The binder covers a broad patch on a DUF1428 domain-containing protein, where several helices flank the face of a beta sheet. Methionines and aromatic side chains make up much of this surface, with charged and polar residues among them.

Target sequence: MAAYIDGFVIAVPKKNVETYRKIAKVASKVWMDAGALQYIEAVGDDLATNHGTPFTKLARTKPTETVVFSYVVYKSRAHRDRVNAKVMKDKRMLKLMEAPMPFDGKRMSMGGFKIIVKA

Starting nanobody (VHH): QVQLVESGGGMVQPGGSLRLSCAASGFTSDDDYLSWVRRAPGKGPEWVSTIYGRKGDTSYADSVKGRFTISRDNAKNTLYLQMNSLKPEDTALYYCARFPPYFPMGGGAHWGQGTQVTVSS

Predicted complex (target, then binder):
């Protein structure tokens, strides 16, 4: 039963979205193999809005950037910690981490969330 | 801003011991998963050991269990790897690495320069 999510909001240069997708494909397999319940990466499509704070403002995107919204679903906080421990020792992830990321990590937002409603 | 400097490598005969050190700056124990990773000649990276967060839980690759011990001194911001009963297969460049607790696709990982361990008769 899913009860916990890691969430991410990332400003990604538009020119790097395909590179990001290729890396995320590998990462998704590593997280799912390690026991994550769901892994989602989504690129911004309809972000121009005057309803509250736009994601582009939240992520502090430059004009040449878009937003990626990502999350990984787990059974619990403890399960998340166990999955992440497996991921960090996986050879596929170690190899990915040898190359620079296709985005500015200083502007990435991330954190863990307890699920309070599930439908 | 995070800097990791490894030391303590060298040449040793099979069965010998070495203690590696990794001096870290700019990190906090709350956010840090600290690891040793090694790269043998002509091989890809191989995870060796990790010490997790504030609780200090440890984990080891099967190939080193019982022979290697990871530890950290939070007051000195220093990570250690005690290596006993060394084998020629342990010959590698040893890196310490810092991983953030939530890393999409490995973002925010930091690596040291590495220290060479050579086990030969």
């Amino acid at each position: 039963m899913a009860a916990y999510i890691d969430g991410f909001v990332i400003a990604v240069p538009k020119k790097n979205v395909e590179t990001y997708r290729k890396i995320a494909k590998v990462a998704s397999k590593v997280w799912m193999d390690a026991g994550a319940l769901q892994y989602i990466e989504a690129v911004g499509d309809d972000l121009a809005t005057n309803h509250g704070t736009p994601f582009t403002k939240l992520a502090r995107t430059k004009p040449t950037e878009t937003v990626v919204f990502s999350y990984v679903v787990y059974k619990s906080r403890a399960h998340r910690d166990r999955v992440n421990a497996k991921v960090m020792k996986d050879k596929r992830m170690l190899k990915l981490m040898e190359a620079p990321m296709p985005f500015d990590g200083k502007r990435m937002s991330m954190g863990g969330f307890k699920i309070i409603v599930k439908a | 801003q995070v800097q990791l400097v490894e030391s303590g490598g060298g040449m040793v005969q099979p069965g010998g011991s070495l203690r590696l050190s990794c001096a870290a700056s700019g990190f906090t124990s709350d956010d840090d998963y600290l690891s040793w990773v090694r790269r043998a000649p002509g091989k890809g990276p191989e995870w060796v050991s990790t010490i997790y967060g504030r609780k200090g839980d440890t984990s080891y690759a099967d190939s080193v269990k019982g022979r290697f011990t990871i530890s950290r001194d939070n007051a000195k911001n220093t990570l250690y790897l005690q290596m006993n009963s060394l084998k020629p297969e342990d010959t590698a460049l040893y890196y310490c690495a810092r991983f953030p607790p939530y890393f999409p696709m490995g973002g925010g990982a930091h690596w040291g320069q590495g220290t060479q361990v050579t086990v030969s008769s």

All structures and binding outcomes here come from computer predictions, and none has been measured. Residues are numbered sequentially along each chain, without an antibody numbering scheme.

## Round 1: Y33->S and Y52->Q

After Y33->S in CDR1 and Y52->Q in CDR2, predicted affinity is about the same as for the starting design. The tyrosines rest on target M88 and A85 respectively, while their smaller, polar replacements make no lasting contact. These ring contacts seem dispensable, though the two effects could offset each other. The starting design remains the current lead.

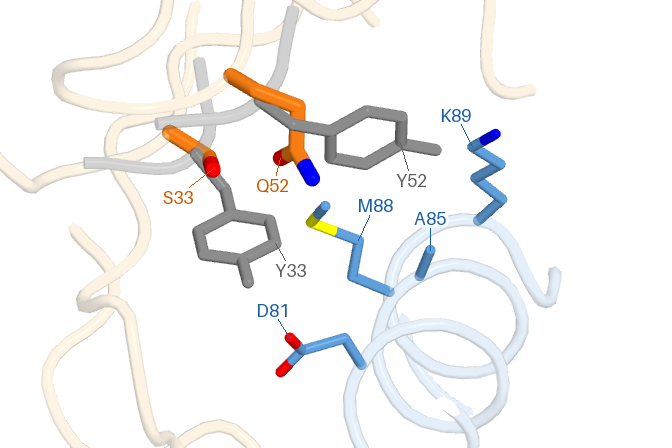
Y33->S and Y52->Q near target D81, A85, M88 and K89, with old side chains gray, new ones orange and target residues blue. Dashes in these pictures mark polar contacts in a single prediction; the text counts only contacts that most of the models share.

## Round 2: D30->S and Y52->D

Predicted binding increases with D30->S and Y52->D, and both swaps are carried forward. CDR1 position 30 has no stable target contact before or after, and D52 gives up the tyrosine's contact with target A85. The contacts do not explain the gain, and neither swap can be credited alone.

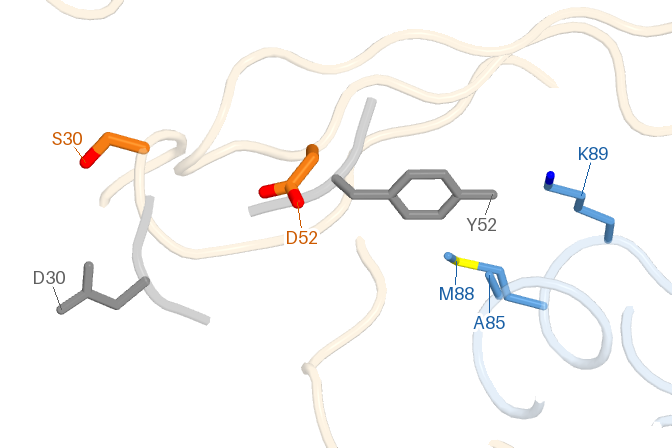
D30->S and Y52->D, shown with target A85, M88 and K89.

## Round 3: F99->A

The modelled grip loosens with F99->A in CDR3, so F99 stays. Its ring lies against target M88 and M97, whereas alanine reaches only M88, and binder F103 also loses M88. Binder Y33 picks up target A85 and binder R54 forms a salt bridge with target D81, but these apparently cannot replace the hydrophobic packing.

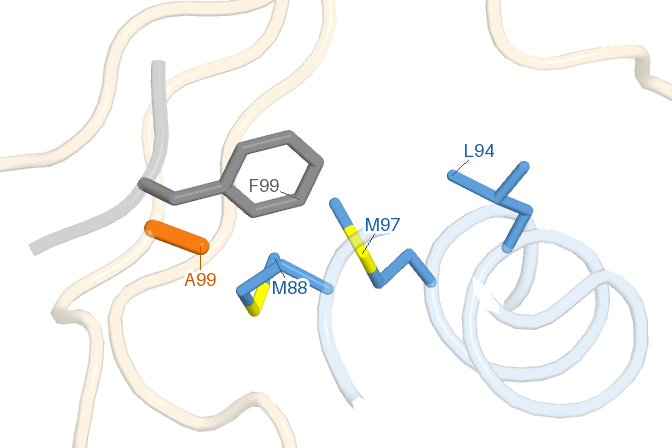
F99->A beside target M88, L94 and M97.

## Round 4: Y33->R

After Y33->R, predicted affinity is lower, and the swap is dropped. Both side chains lie against target M88, so no lost contact accounts for the result. A positive charge may suit that methionine less well than an aromatic ring does.

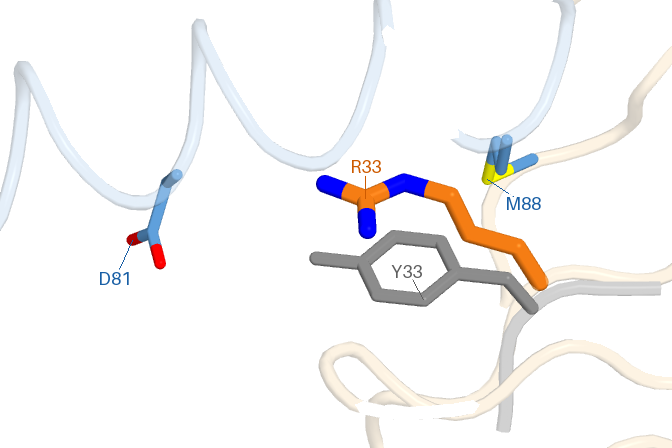
Y33->R beside target D81 and M88.

## Round 5: M105->L

Computed binding is essentially unchanged by M105->L in CDR3. Methionine touches target Y20, I23 and A24 along a helix, and the shorter, branched leucine keeps Y20 and A24. Either hydrophobic residue seems adequate in this setting, and the current lead keeps M105.

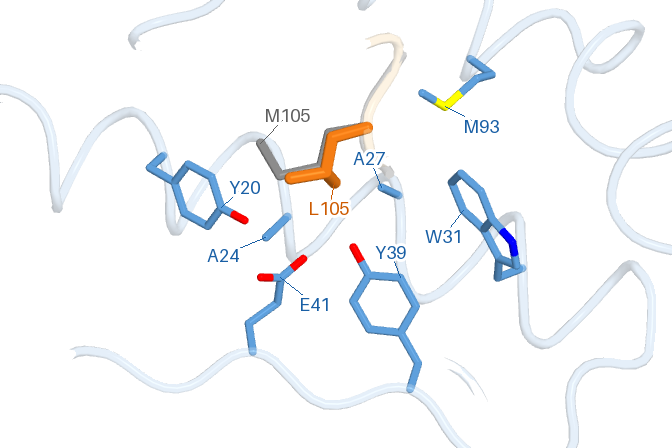
M105->L with target Y20, A24, A27 and their neighbours.

## Round 6: A109->I

The predicted grip neither tightens nor loosens appreciably with A109->I in CDR3. Alanine only grazes target M97, while isoleucine settles against it. The extra contact may add little because binder F99, F103 and W111 already surround that methionine. A109 stays.

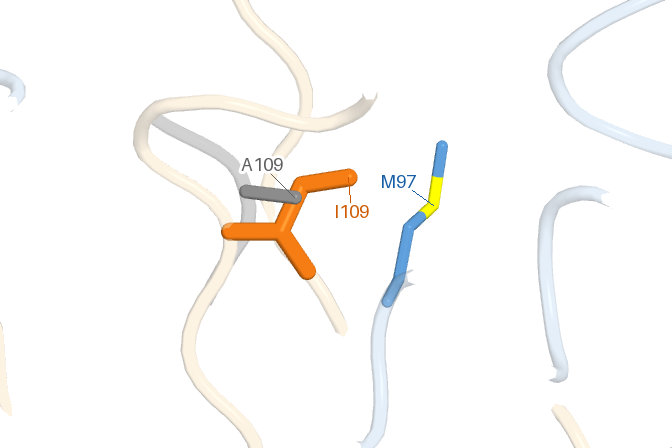
A109->I beside target M97.

## Round 7: Y102->K and P104->V

After Y102->K and P104->V in CDR3, expected affinity is lower, and neither is kept. Y102 lies against target D6, R80 and M110; lysine instead meets F8, forms a salt bridge with E41 and hydrogen-bonds to S70. Valine trades proline's contacts with target F8 and M108 for M97.

The binder also shifts, so its P45 loses target K95 and its M105 loses target I23 and A24. The new polar bonds apparently do not repay the disturbed packing.

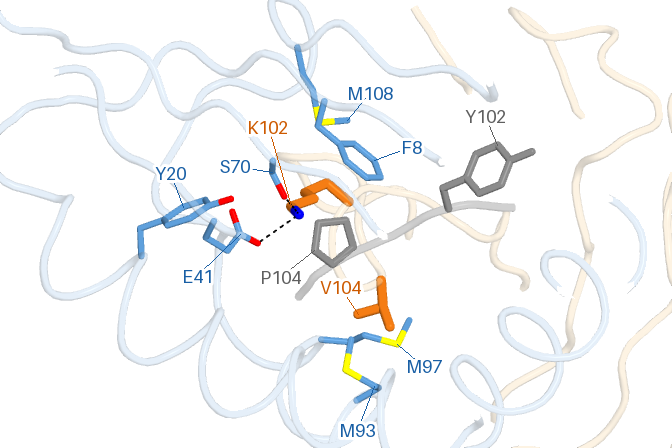
Y102->K and P104->V, with the old binder laid onto the new pose, near target F8, E41, S70, M97 and M108.

## Round 8: T50->Y and F99->I

Predicted binding decreases with T50->Y and F99->I, leaving the current lead unchanged. In CDR2, threonine only brushes target M88, while tyrosine covers A85, M88 and K89. I99 still reaches target M88 and M97, but binder F103 loses M88, as in round 3. Losing the ring at 99 is a plausible cause, although Y50 could also be responsible.

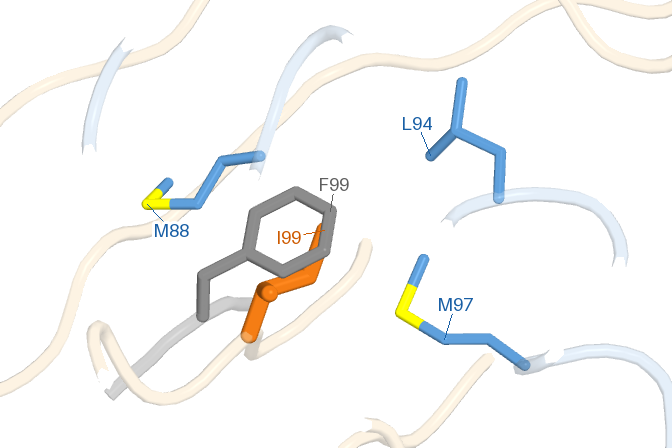
F99->I beside target M88, L94 and M97.

## Round 9: P104->Y and M105->L

The modelled grip tightens with P104->Y and M105->L, and this variant becomes the current lead. Y104 keeps proline's contacts with target F8 and M108, extends to I10, W31, Y39 and S70, and hydrogen-bonds to Y39 and E41. L105 holds target Y20 and exchanges I23 and A24 for the target's F103.

Tyrosine offers a ring to the hydrophobic residues and a hydroxyl to the polar ones. Since M105->L alone was neutral, Y104 probably drives the gain, perhaps with help from leucine.

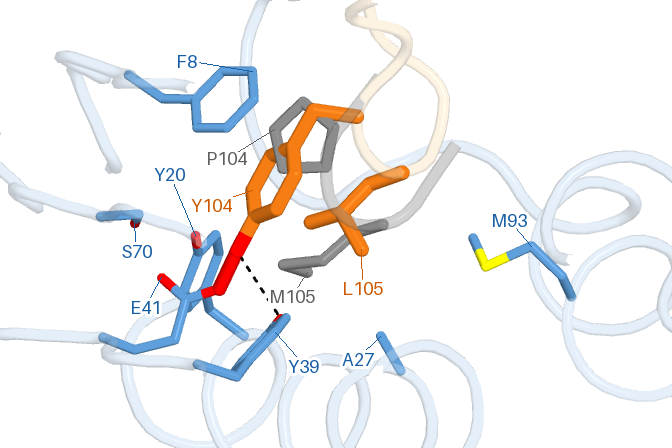
P104->Y and M105->L among target F8, Y20, Y39, E41 and S70.

## Round 10: P100->W

After P100->W in CDR3, predicted affinity is much lower, so P100 stays. Proline has no lasting target contact, tryptophan merely skims target M110, and binder A109 gains target M97. These contacts do not explain so large a loss; proline's rigid backbone may help shape the loop.

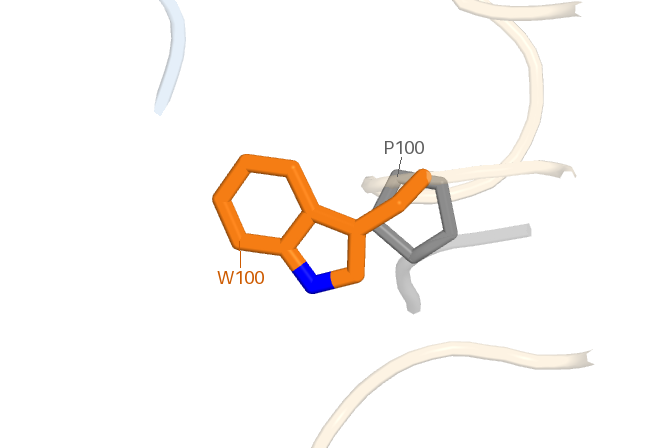
P100->W, with no target residue close enough to be drawn.

## Round 11: S59->Y and G107->K

Computed binding falls sharply with S59->Y and G107->K, and both are discarded. In CDR2, tyrosine loses serine's hydrogen bond to target K89 and finds no stable partner. In CDR3, glycine lightly touches target M108 and M110, while lysine lies against M101, F103 and M108. Binder L105 moves from target F103 to A27. The lost bond, a charge among hydrophobic residues or the loss of glycine's flexibility could each contribute.

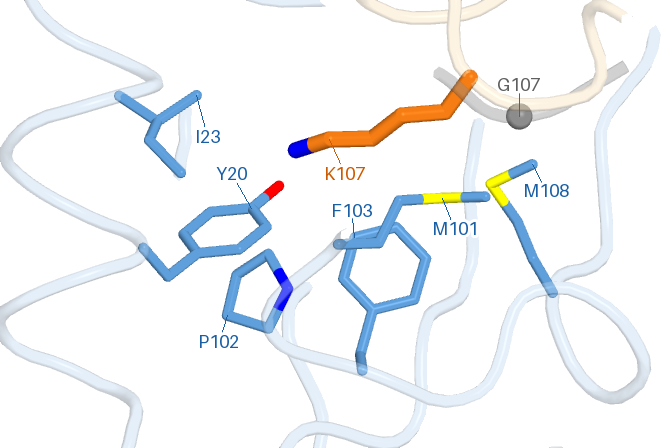
G107->K near target M101, F103 and M108.

## Round 12: Y104->P and L105->I

The predicted grip loosens with Y104->P and L105->I, so the current lead stands. Proline contacts target F8, M108 and M110 but lacks tyrosine's reach and its hydrogen bonds to Y39 and E41. Isoleucine makes only glancing contacts in place of leucine's packing against target Y20 and F103. Either change could account for the decline.

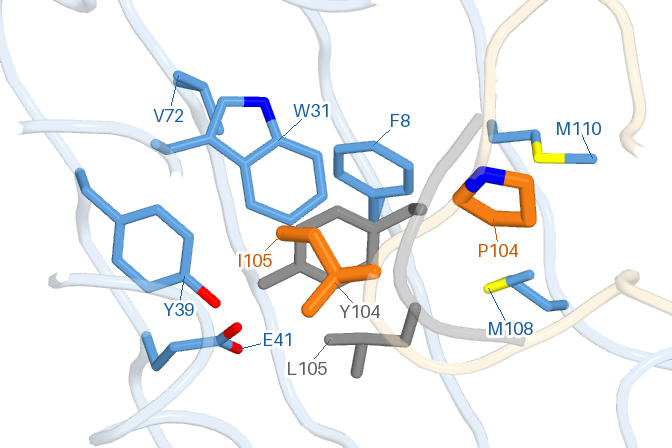
Y104->P and L105->I among target F8, W31, Y39, E41 and M108.

## Round 13: F103->W

After F103->W in the binder's CDR3, predicted affinity is higher, and the swap joins the current lead. Phenylalanine touches target V87 and M97; tryptophan adds M88 and M93, suggesting that its larger ring fills this methionine-rich site better.

Nearby, binder Y102 gains a hydrogen bond to target Y4 and a contact with G112. The backbone hydrogen bond of binder P101 moves from target N84 to R80.

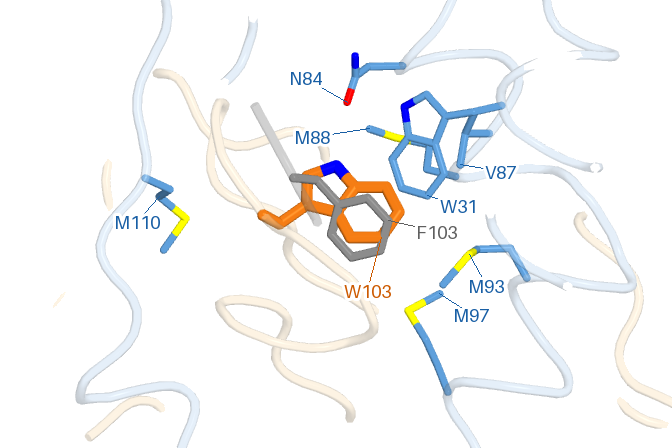
F103->W among target V87, M88, M93 and M97.

## Round 14: Y33->L and G107->L

Modelled binding decreases with Y33->L and G107->L, and neither is kept. Position 33 moves from target M88 to A85, and L107 presses against target F103, G105 and M108, an area glycine only skirts. Binder P101 loses its bond to target R80, and binder Y102 loses target Y4 and D6. Bulk at 107 may unsettle the loop, but its effect cannot be separated from that of L33.

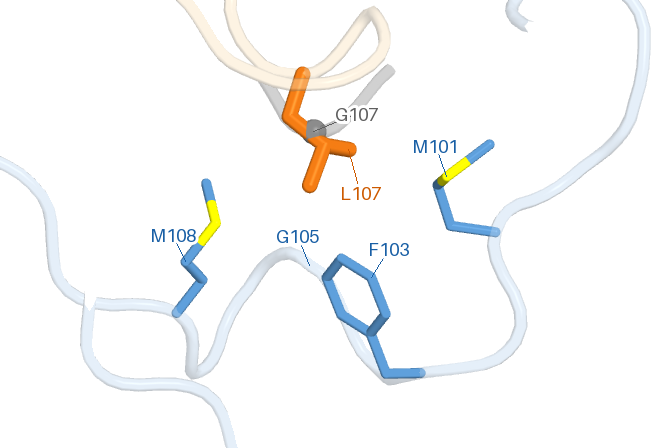
G107->L beside target M101, F103, G105 and M108.

## Round 15: P101->W and Y104->F

The computed grip loosens with P101->W and Y104->F, so both are dropped. W101 loses the backbone bond to target R80 and only brushes R77, R80 and D81. F104 retains most of tyrosine's packing but, lacking the hydroxyl, loses the hydrogen bonds to target Y39 and E41. Binder Y102 also loses its bond to target Y4. The missing bonds are a likely cause, though neither swap is isolated.

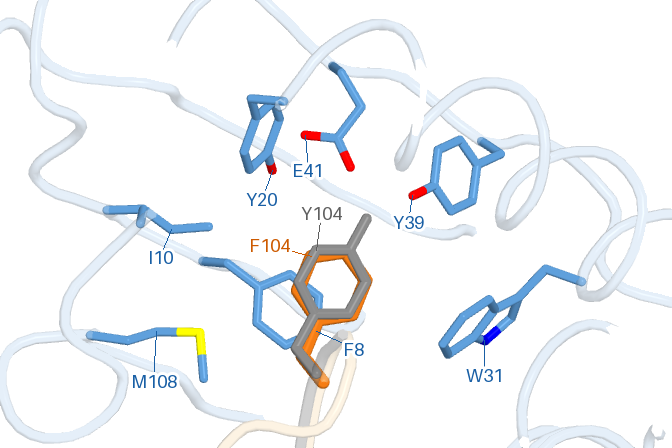
Y104->F among target F8, I10, W31, Y39 and E41.

## Round 16: R54->E and W103->F

After R54->E and W103->F, predicted affinity is far lower, and the current lead stands. In CDR2, glutamate removes a positive charge near target R77 but makes no stable contact. Binder F103 no longer reaches target M93, P101 loses its bond to target R80, and Y102 loses target Y4 and D6. Undoing round 13 probably explains part of the drop, and E54 may add to it.

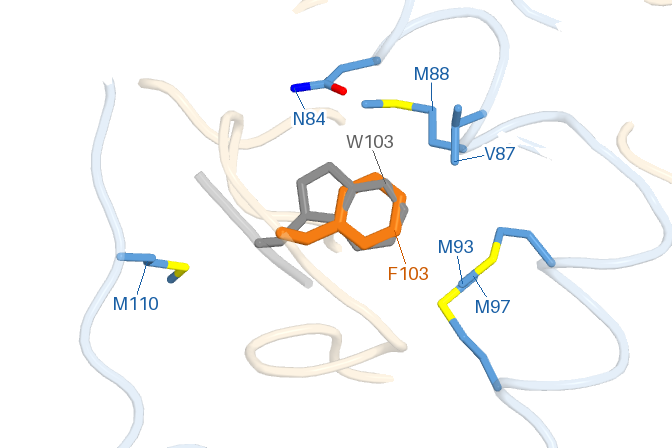
W103->F among target V87, M88, M93 and M97.

## Round 17: L105->M

Predicted binding decreases steeply with L105->M, so L105 stays. Methionine keeps target Y20 but exchanges target F103 for A27 and M101. Binder P101 and Y102 again lose their links to target R80, Y4 and D6. Methionine and leucine were interchangeable in round 5, which suggests that leucine matters once the bulkier W103 and Y104 sit beside it.

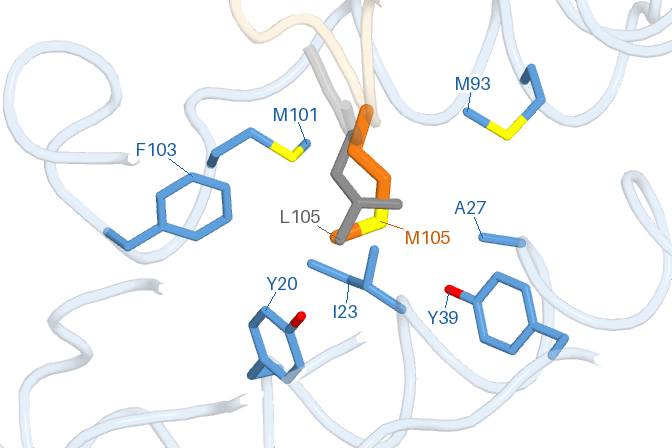
L105->M near target Y20, A27, M101 and F103.

## Round 18: R54->K and Y104->Q

The modelled grip loosens with R54->K and Y104->Q, and neither is adopted. Lysine leaves a positive charge near target R77. Glutamine hydrogen-bonds to target Y39, E41 and S70, but of tyrosine's broad packing only F8 remains. Binder W103 gains target W31, while binder P101 and Y102 lose their links to target R80, Y4 and G112. Polar bonds alone seem a poor substitute for the ring, although K54 may share the blame.

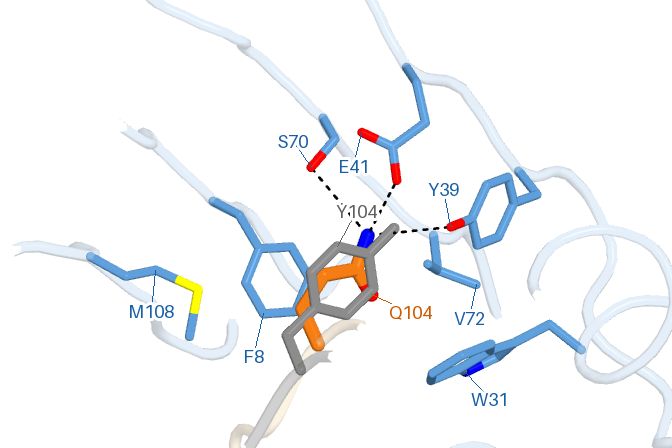
Y104->Q among target F8, W31, Y39, E41 and S70.

## What the predictions favor

The best design comes from round 13 and carries D30->S, Y52->D, F103->W, P104->Y and M105->L. It is predicted to bind far better than the starting nanobody, with a confidently modelled interface.

Final sequence: QVQLVESGGGMVQPGGSLRLSCAASGFTSSDDYLSWVRRAPGKGPEWVSTIDGRKGDTSYADSVKGRFTISRDNAKNTLYLQMNSLKPEDTALYYCARFPPYWYLGGGAHWGQGTQVTVSS

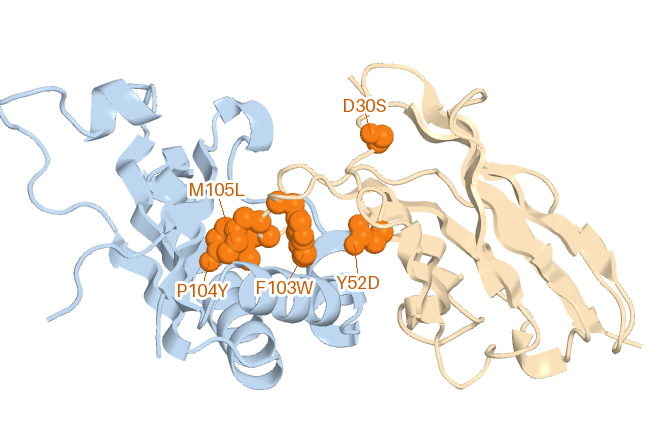
The final complex, with the target pale blue, the binder pale orange and side chains that differ from the start as orange spheres.

The predictions favor an interface carried by aromatic CDR3 residues. F99 and W103 cover the methionines of the target's helices, Y102 reaches target Y4 and D6, and Y104 combines broad packing with hydrogen bonds to target Y39 and E41. Beside these rings, leucine is preferred at 105. Support comes from binder S59 bonding to target K89, framework R39 pairing with target E98, and framework V37, P45, W47 and W111 lying along the target helices. S30 and D52 are favored as a pair, for reasons the contacts leave open.

The predictions argue against alanine at binder position 99, arginine at 33 and tryptophan in place of P100. Variants that replace P101 or Y102, or enlarge G107, also fare worse, though always alongside another swap. Extra contacts alone are not enough: the favored side chains fill the target's hydrophobic sites while preserving the packing and hydrogen bonds of the rest of CDR3.